A tryptophan, with its broad aromatic ring, is the most distinctive residue of the site considered here. It sits in a helix, beside a tyrosine and a pair of glutamates, on a GIY-YIG nuclease family protein from Paracoccaceae. The binder is a nanobody. Every structure and effect on binding described here is a computed estimate, and none has been measured.

The target sequence is: MPETRRAMSAAYKTRKSDAGIYALRMGDALWVGSTPTLASIENRHGFTLRQGSHPNKALQQAWLAAGERFTFETLEHLDPDLSDLARARLLKERLAYWQEELDAPKV

The starting nanobody is: QVQLQESGGGLVQPGGSLRLSCAASGTVSLKYLMGWYRQAPGKERELVASITKKDRTNYAESVEGRFTISRDNVKNTLYLQMNSLKPEDTAMYYCRDLRTDSWGQGTQVTVSS

Co-folded model of the target and the binder:
């Protein structure tokens, strides 16, 4: 199960923009999300949260309660060579896997 | 506040064995995704082994076949059995609960002739 090993590695760093699963940590709370573009998703969340306009109201409130801060961690990179259909399917499957594994709500 | 405590490190000769333990207390539960990490001097911390909520295990290539991660949910204790130890396994070893981002203080493992 290489994706669990890679996701837990402190040395695993963003290498290029690609699809994957990530976590936002706000205080002691962990939230998981999926994205076709890991390189950009952290900044998009930061922007929408600072504007007060995040579509997930619970996440918006958690961010405020955590002092208007979050940390970001990539949990899993999907294969960059997947077809669009396979990528979309795997994003859904791997998000559900990580939500169950970490007992965490969806971003 | 440290809620995880590693133990079992020490000095051992190449080819030897050690068993590391990680005890949890308070609200930290070891039933979720847990990992052992290590950090050698001058190097980045790296994942060594992980165990999922459903007891599936993963290992770094450098330790596969030699190390075994396991968990005792009754004792709320995580283990790392390390066999066939090599000098390159020398490091400070840490346990981590990824869900809460809890870390222990670490236990030193030194493999030296």
């Amino acid at each position: 199960m290489p994706e669990t090993r890679r996701a837990m590695s402190a040395a695993y760093k963003t290498r290029k923009s690609d699809a994957g699963i990530y976590a936002l940590r706000m205080g002691d709370a962990l939230w998981v999300g999926s994205t076709p573009t890991l390189a950009s998703i952290e900044n998009r969340h930061g922007f929408t949260l600072r504007q007060g306009s995040h579509p997930n109201k619970a996440l918006q409130q958690a961010w405020l309660a955590a002092g208007e801060r979050f940390t970001f961690e990539t949990l899993e990179h999907l294969d960059p060579d997947l077809s669009d259909l396979a990528r979309a399917r795997l994003l859904k499957e791997r998000l559900a896997y990580w939500q169950e594994e970490l007992d965490a709500p969806k971003v | 506040q440290v809620q995880l405590q590693e133990s079992g490190g020490g000095l051992v000769q190449p080819g030897g064995s050690l068993r590391l333990s990680c005890a949890a207390s308070g609200t930290v539960s070891l039933k979720y995704l847990m990992g052992w990490y290590r950090q050698a001097p001058g190097k980045e911390r790296e994942l060594v082994a992980s165990i999922t909520k459903k007891d599936r295990t993963n290992y770094a290539e450098s330790v596969e076949g030699r190390f075994t991660i396991s968990r005792d949910n009754v004792k709320n204790t995580l283990y790392l059995q390390m066999n066939s130890l090599k000098p390159e396994d020398t490091a400070m070893y840490y346990c981590r609960d990824l869900r809460t981002d809890s870390w222990g203080q670490g236990t030193q493992v030194t493999v030296s002739s």

Residues are numbered sequentially along each chain, not by an antibody scheme. Each design adds mutations to the baseline, the best design so far. The first baseline is the starting nanobody, which has no reliably modelled position on the target.

Does glutamine in place of the binder's Arg96 compromise recognition of the target? Yes, predicted recognition is compromised. This CDR3 mutation keeps a polar side chain but removes a positive charge. Neither version docks convincingly, so no particular contact can be blamed.

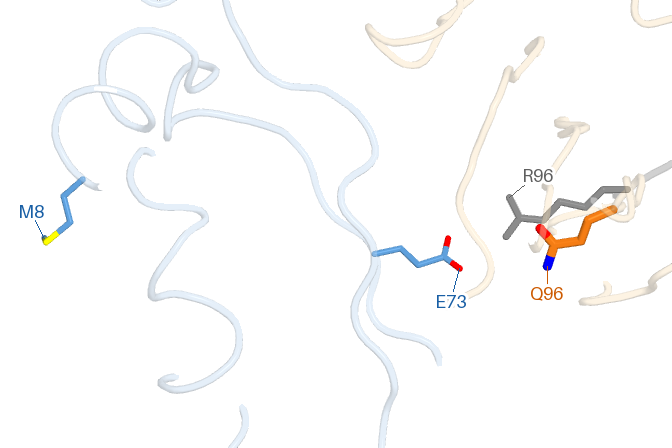
Glutamine replaces Arg96 near the target's Met8 and Glu73, with the old side chain gray, the new one orange and target residues blue. Throughout, dashed lines are the polar contacts of just the one model drawn; the text follows the consensus of the predictions, so the two can differ.

How does lysine in place of Tyr32, with methionine in place of Asn58, alter the way the binder recognises the target? Predicted recognition is essentially unchanged. CDR1 trades an aromatic ring for a charge and CDR2 gains a hydrophobic chain, but the placement stays uncertain. Neither mutation is kept.

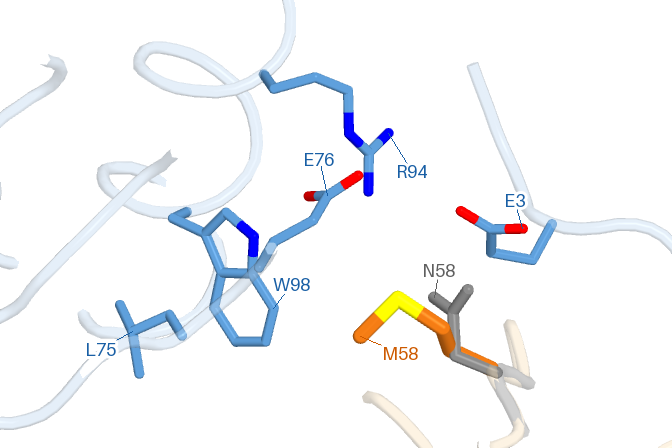
Methionine replaces Asn58, shown with target residues including Leu75, Arg94 and Trp98.

Is the design with histidine in place of the binder's Tyr32 and glutamine in place of its Asp101 predicted to strengthen or weaken binding? It is predicted to weaken it. The CDR1 ring shrinks and CDR3 loses a negative charge, and their effects cannot be separated.

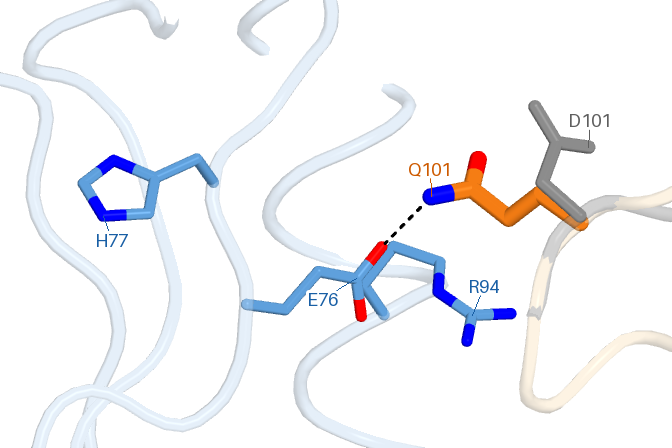
Glutamine replaces Asp101, shown with the target's Glu76, His77 and Arg94.

Does methionine in place of the binder's Arg99 compromise recognition? Yes, the model suggests it does. Methionine preserves much of the reach of this CDR3 side chain, but lacks its charged, hydrogen-bonding tip. That tip may matter, though there is no trustworthy complex to show how.

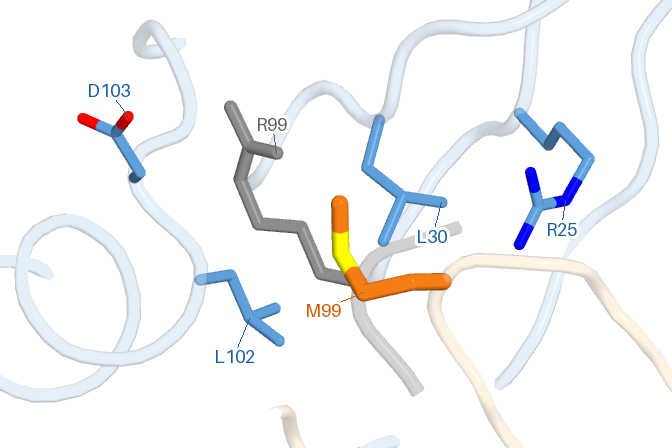
Methionine replaces Arg99, shown with the target's Arg25, Leu30, Leu102 and Asp103.

How does aspartate in place of Thr52, with lysine in place of Arg96, alter the binder's recognition of the target? Recognition is predicted to worsen. CDR2 gains a negative charge, while CDR3 keeps its positive one in a different shape. Either could be responsible.

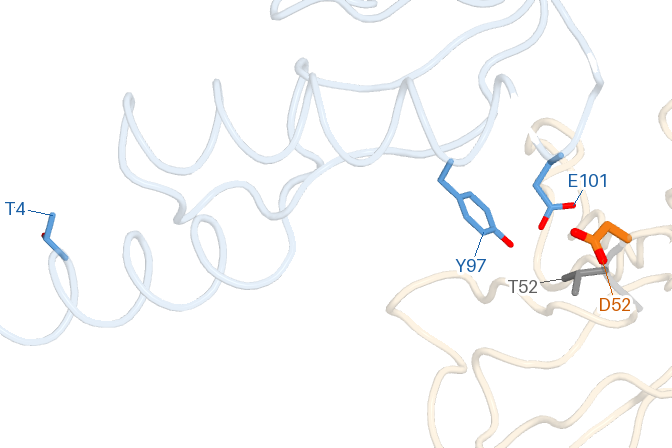
Aspartate replaces Thr52, shown with the target's Thr4, Tyr97 and Glu101.

Is asparagine in place of the binder's Leu33 predicted to strengthen or weaken binding? It is predicted to weaken it. A hydrophobic CDR1 side chain becomes a polar one of similar size. The nanobody still has no settled position, so contacts offer no explanation.

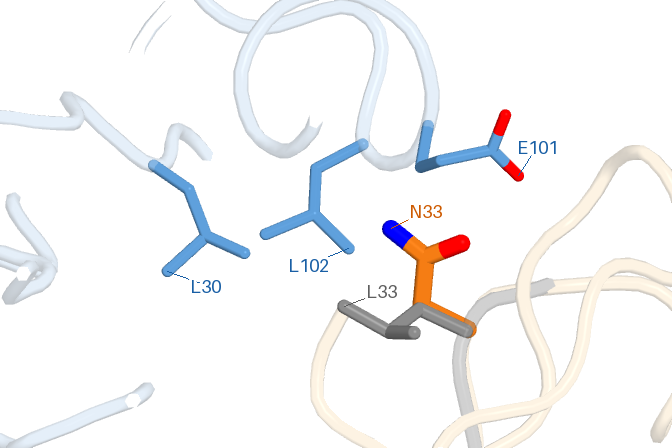
Asparagine replaces Leu33, shown with the target's Leu30, Glu101 and Leu102.

Does threonine in place of the binder's Arg99 compromise recognition? Yes, according to the prediction. Threonine can form hydrogen bonds, but it is short and uncharged. Polarity alone seems to be no substitute for arginine here.

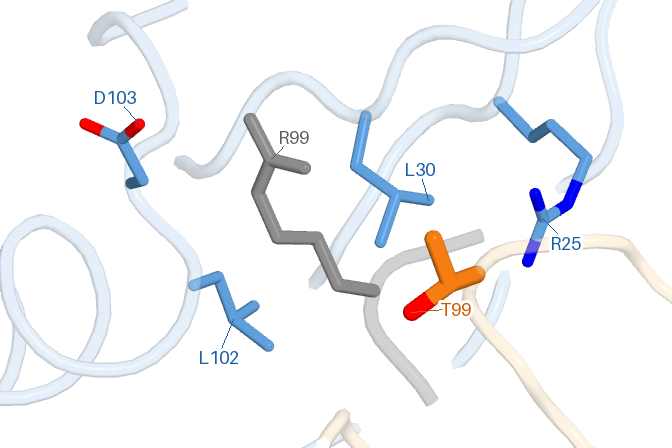
Threonine replaces Arg99, shown with the target's Arg25, Leu30, Leu102 and Asp103.

How does asparagine in place of the binder's Ser50 alter recognition? The computed result is about the same. One small polar residue replaces another in CDR2, the docking remains unresolved, and the baseline keeps its serine.

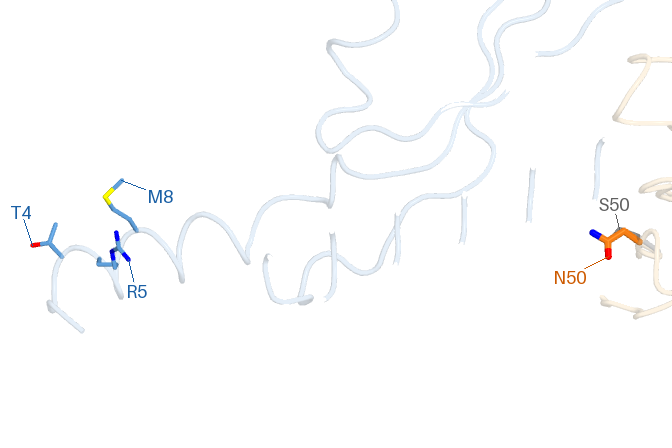
Asparagine replaces Ser50, shown with the target's Thr4, Arg5 and Met8.

Is the design with proline in place of the binder's Arg96 and lysine in place of its Arg99 expected to bind more strongly or more weakly? It is expected to bind more weakly. CDR3 loses both arginines, and proline constrains the backbone and removes a hydrogen-bond donor. The paired mutations leave open whether lysine alone would be tolerated.

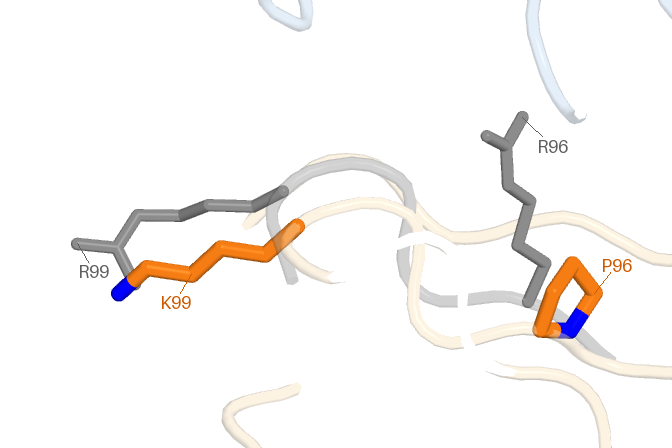
Lysine replaces Arg99 and proline replaces Arg96, with no target residue close enough to be drawn.

Does asparagine in place of the binder's Lys53 compromise recognition? Yes, modelled recognition suffers. This CDR2 mutation shortens the side chain and removes its charge. A lysine could suit the target's acidic residues, but with the placement uncertain that is only an inference.

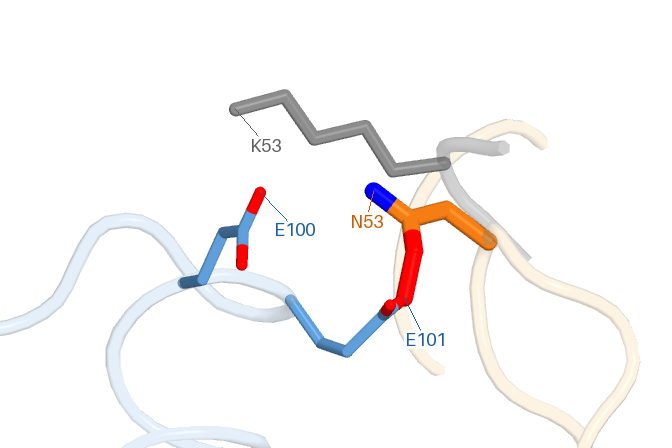
Asparagine replaces Lys53, shown with the target's Glu100 and Glu101.

How does tryptophan in place of the binder's Arg99 alter recognition? Predicted recognition worsens. A large ring offers plenty of packing surface, yet no convincing complex emerges. Methionine, threonine and tryptophan all fall short of arginine, which suggests that length and positive charge are useful together.

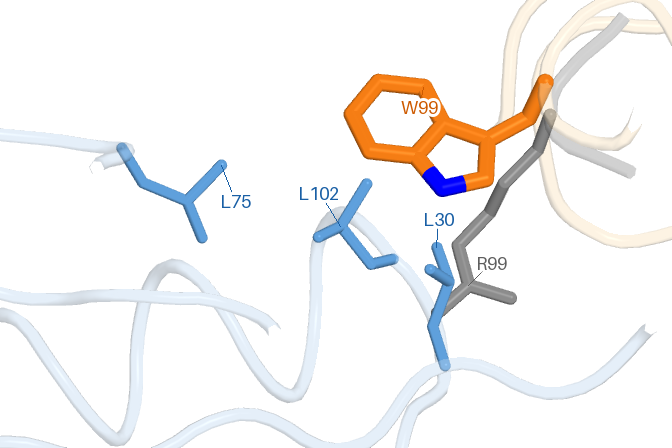
Tryptophan replaces Arg99, shown with the target's Leu30, Leu75 and Leu102.

Is the design with glutamine in place of the binder's Thr52 and serine in place of its Leu98 predicted to strengthen or weaken binding? It is predicted to weaken it. The CDR2 side chain lengthens while CDR3 loses hydrophobic bulk, and no dependable contacts distinguish the two effects. The starting nanobody remains the baseline.

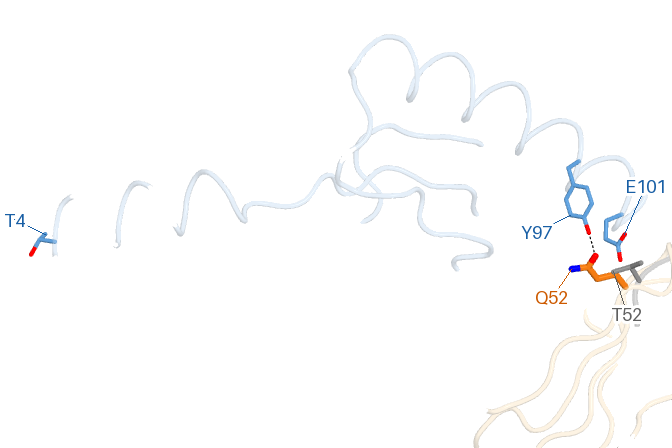
Glutamine replaces Thr52, shown with the target's Thr4, Tyr97 and Glu101.

Does arginine in place of the binder's Leu98 compromise recognition? No, predicted recognition improves. The nanobody now takes up a credible position, with the new CDR3 arginine forming a salt bridge to Glu73 on a strand of the target. This pairing of opposite charges plausibly helps to anchor the loop. The design becomes the baseline.

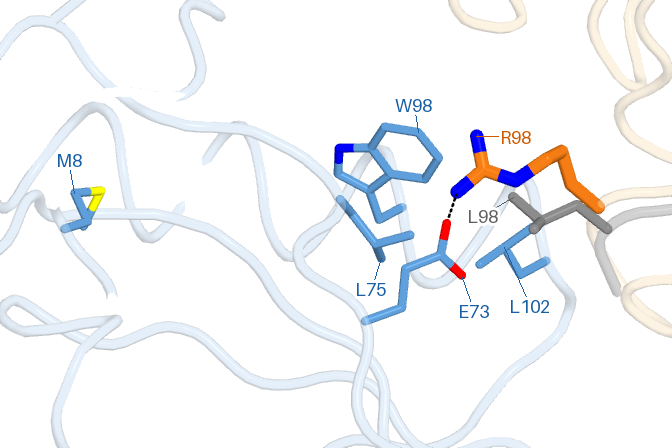
Arginine replaces Leu98, shown with target residues including Glu73, Leu75, Trp98 and Leu102.

How does tryptophan in place of Thr100, with asparagine in place of Asp101, alter the way the binder recognises the target? Recognition is predicted to improve. In the baseline, the binder's Asp101 lies close to the target's Glu73, putting two negative charges together. Neutral asparagine removes that repulsion and only brushes the target's Arg25 and Glu73. The tryptophan, despite its size, merely grazes the target's Arg25 and Asp28, where threonine grazed Arg25.

Contacts also shift beyond CDR3. The binder's Tyr32 now packs against the target's Leu102 and hydrogen bonds to Asp103. The binder's Lys53 gains a hydrogen bond to the backbone of the target's Glu100, while its Lys54 loses a salt bridge to that glutamate. Charge relief is an attractive explanation, but neither mutation is tested alone, and glutamine at 101 was part of an earlier design that fared worse. Both mutations pass into the baseline.

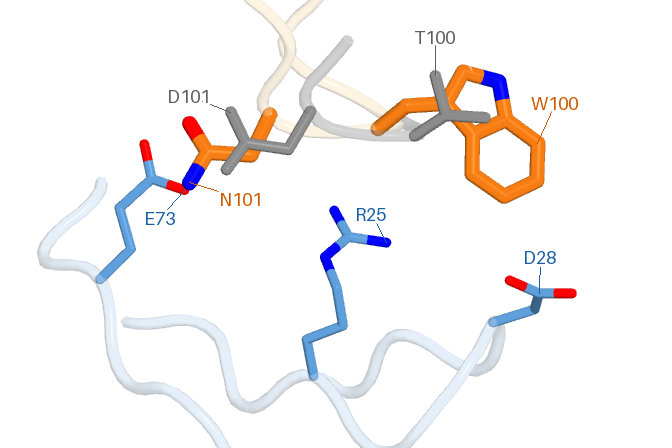
Tryptophan replaces Thr100 and asparagine replaces Asp101, shown with the target's Arg25, Asp28 and Glu73.

Is the design with arginine in place of the binder's Leu33 and leucine in place of its Arg98 predicted to strengthen or weaken binding? It is predicted to strengthen it greatly. Leu33 in CDR1 simply packed against the target's Trp98. Arginine keeps that packing and engages more of the same helix, hydrogen bonding to Tyr97 and both packing against Glu101 and forming a salt bridge with it. Its hydrocarbon stem suits an aromatic surface, and its charged tip suits the polar groups alongside.

In CDR3, position 98 gives up its salt bridge to the target's Glu73. The restored leucine packs against the target's Trp98 and Leu102, and its backbone hydrogen bonds to Arg25. The binder's Asn101 now rests against that same target arginine, and the binder's Arg96 takes over from Arg99 as the like charge close to it. Leucine at 98 was present in the undocked starting nanobody, so its value probably depends on the residues around it. The two mutations share the credit and enter the baseline together.

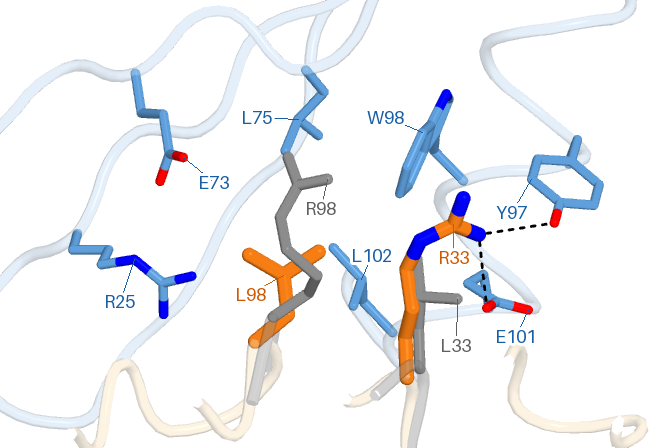
Arginine replaces Leu33 and leucine replaces Arg98, shown with target residues including Arg25, Tyr97, Trp98, Glu101 and Leu102.

Does glycine in place of the binder's Arg99, with valine in place of its Asn101, compromise recognition? Yes, predicted recognition is severely compromised. In the baseline, Arg99 packs against the target's Leu30 and Leu102, hydrogen bonds to the backbone of Leu102, and uses its own backbone to bond with Arg25. Asn101 packs against the target's Arg25. With both replaced, the model can no longer place the nanobody reliably. Glycine removes a side chain and may loosen CDR3, though valine could also contribute. Both mutations are dropped.

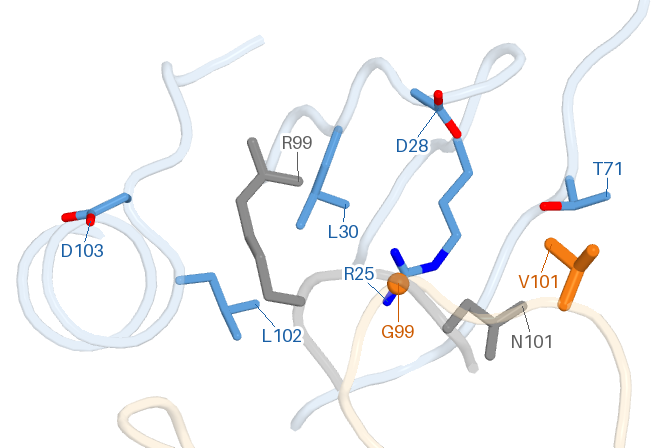
Glycine replaces Arg99 and valine replaces Asn101, overlaid on the baseline complex with target residues including Arg25, Leu30 and Leu102.

How does phenylalanine in place of Arg33, with glutamine in place of Trp100, alter the binder's recognition of the target? Modelled recognition worsens. Phenylalanine still packs against the target's Trp98 and Glu101, and makes a backbone hydrogen bond with Glu101, but the salt bridge and the bond to Tyr97 are gone. Glutamine keeps only a glancing contact with the target's Arg25.

Elsewhere, the binder's Leu98 gains packing against the target's Leu75, and its Arg99 gains a bond to the backbone of Asp103 while leaving Leu30. Losing the polar contacts of Arg33 is a likely cost, although the glutamine cannot be ruled out. The baseline stands.

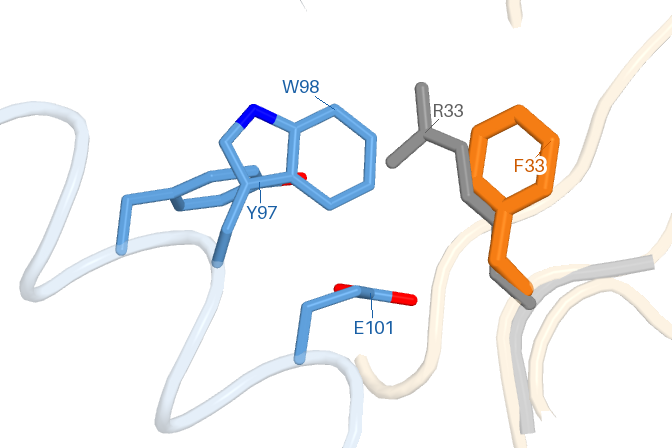
Phenylalanine replaces Arg33, shown with the target's Tyr97, Trp98 and Glu101.

Is arginine in place of the binder's Thr52 predicted to strengthen or weaken binding? It is predicted to weaken it sharply. This CDR2 threonine only skims the target's Tyr97 and Glu101, yet with arginine there the docking becomes unreliable. The long side chain may crowd the area served by the binder's Arg33. Aspartate and glutamine here also appeared in poorer designs, though each with a second mutation. Threonine stays.

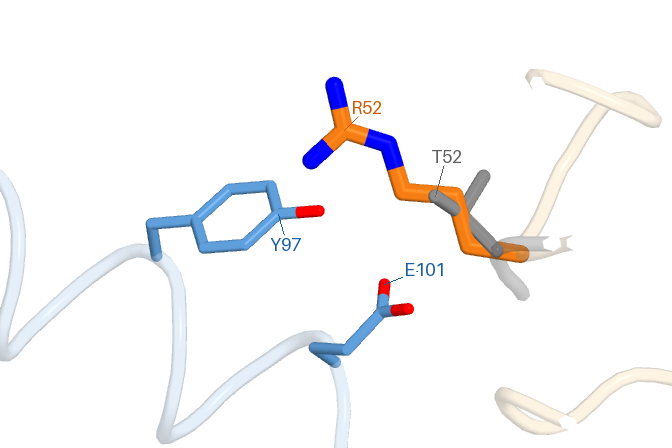
Arginine replaces Thr52, overlaid on the baseline complex with the target's Tyr97 and Glu101.

Does threonine in place of the binder's Leu98 compromise recognition? Yes, the prediction is far worse. Leucine packs against the target's Trp98 and Leu102 while its backbone bonds to Arg25, and with threonine no dependable complex remains. Threonine is probably too short and polar to cover this hydrophobic patch. Arginine, which helped in an earlier setting, has a long stem and could reach the target's Glu73. The mutation is dropped.

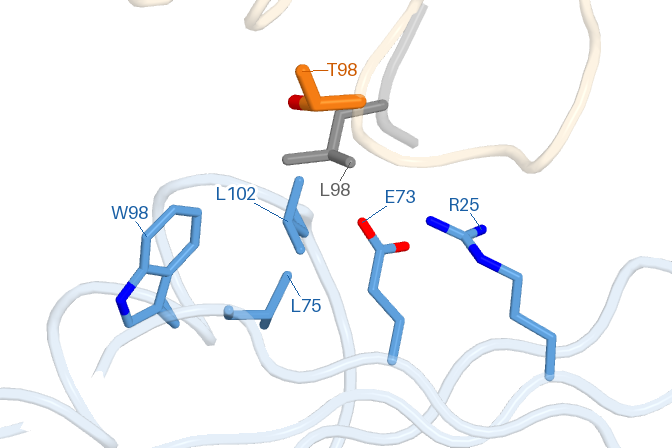
Threonine replaces Leu98, overlaid on the baseline complex with target residues including Arg25, Trp98 and Leu102.

The best design overall carries arginine in place of Leu33, tryptophan in place of Thr100 and asparagine in place of Asp101, with the original leucine back at 98. Its predicted binding is far better than that of the starting nanobody, and its interface is modelled with confidence.

Its sequence is: QVQLQESGGGLVQPGGSLRLSCAASGTVSLKYRMGWYRQAPGKERELVASITKKDRTNYAESVEGRFTISRDNVKNTLYLQMNSLKPEDTAMYYCRDLRWNSWGQGTQVTVSS

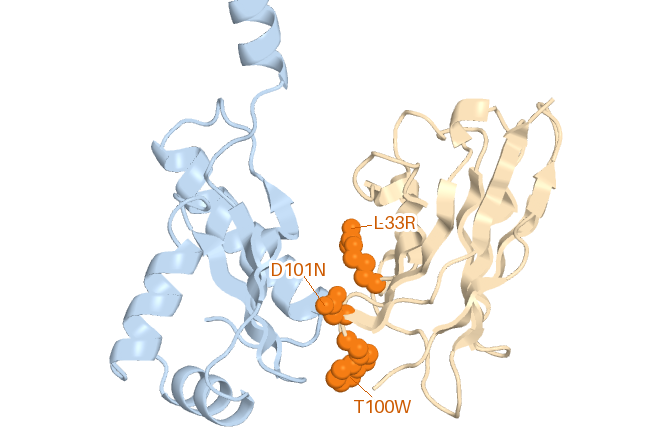
The whole final complex has the target in pale blue, the binder in pale orange and the side chains that differ from the start as orange spheres.

The predictions favor a binder that covers the target's Trp98 and Leu102 and brings positive charge to the acidic residues around them. In CDR1, that means arginine at 33 to span the target's Tyr97, Trp98 and Glu101, and tyrosine at 32 to pack and hydrogen bond with Asp103. In CDR2, lysine at 53 forms salt bridges with the target's Glu100 and Asp103, beside a small residue such as threonine at 52.

In CDR3, the predictions favor leucine at 98 for the hydrophobic patch and arginine at 99 against the target's Leu30 and Leu102, with both backbones bonding to Arg25. The binder's Arg96 pairs with the target's Glu73, despite lying near the like charge of Arg25. Neutral asparagine at 101 rests on that arginine, while the tryptophan at 100 makes little contact and has no demonstrated role of its own.

The predictions argue against arginine at the binder's position 52, a short polar residue at 98, and giving up the positive charge at 53, 96 or 99. More tentatively, they also disfavor a purely hydrophobic residue at 33 and an acidic one at 101, close to the target's Glu73.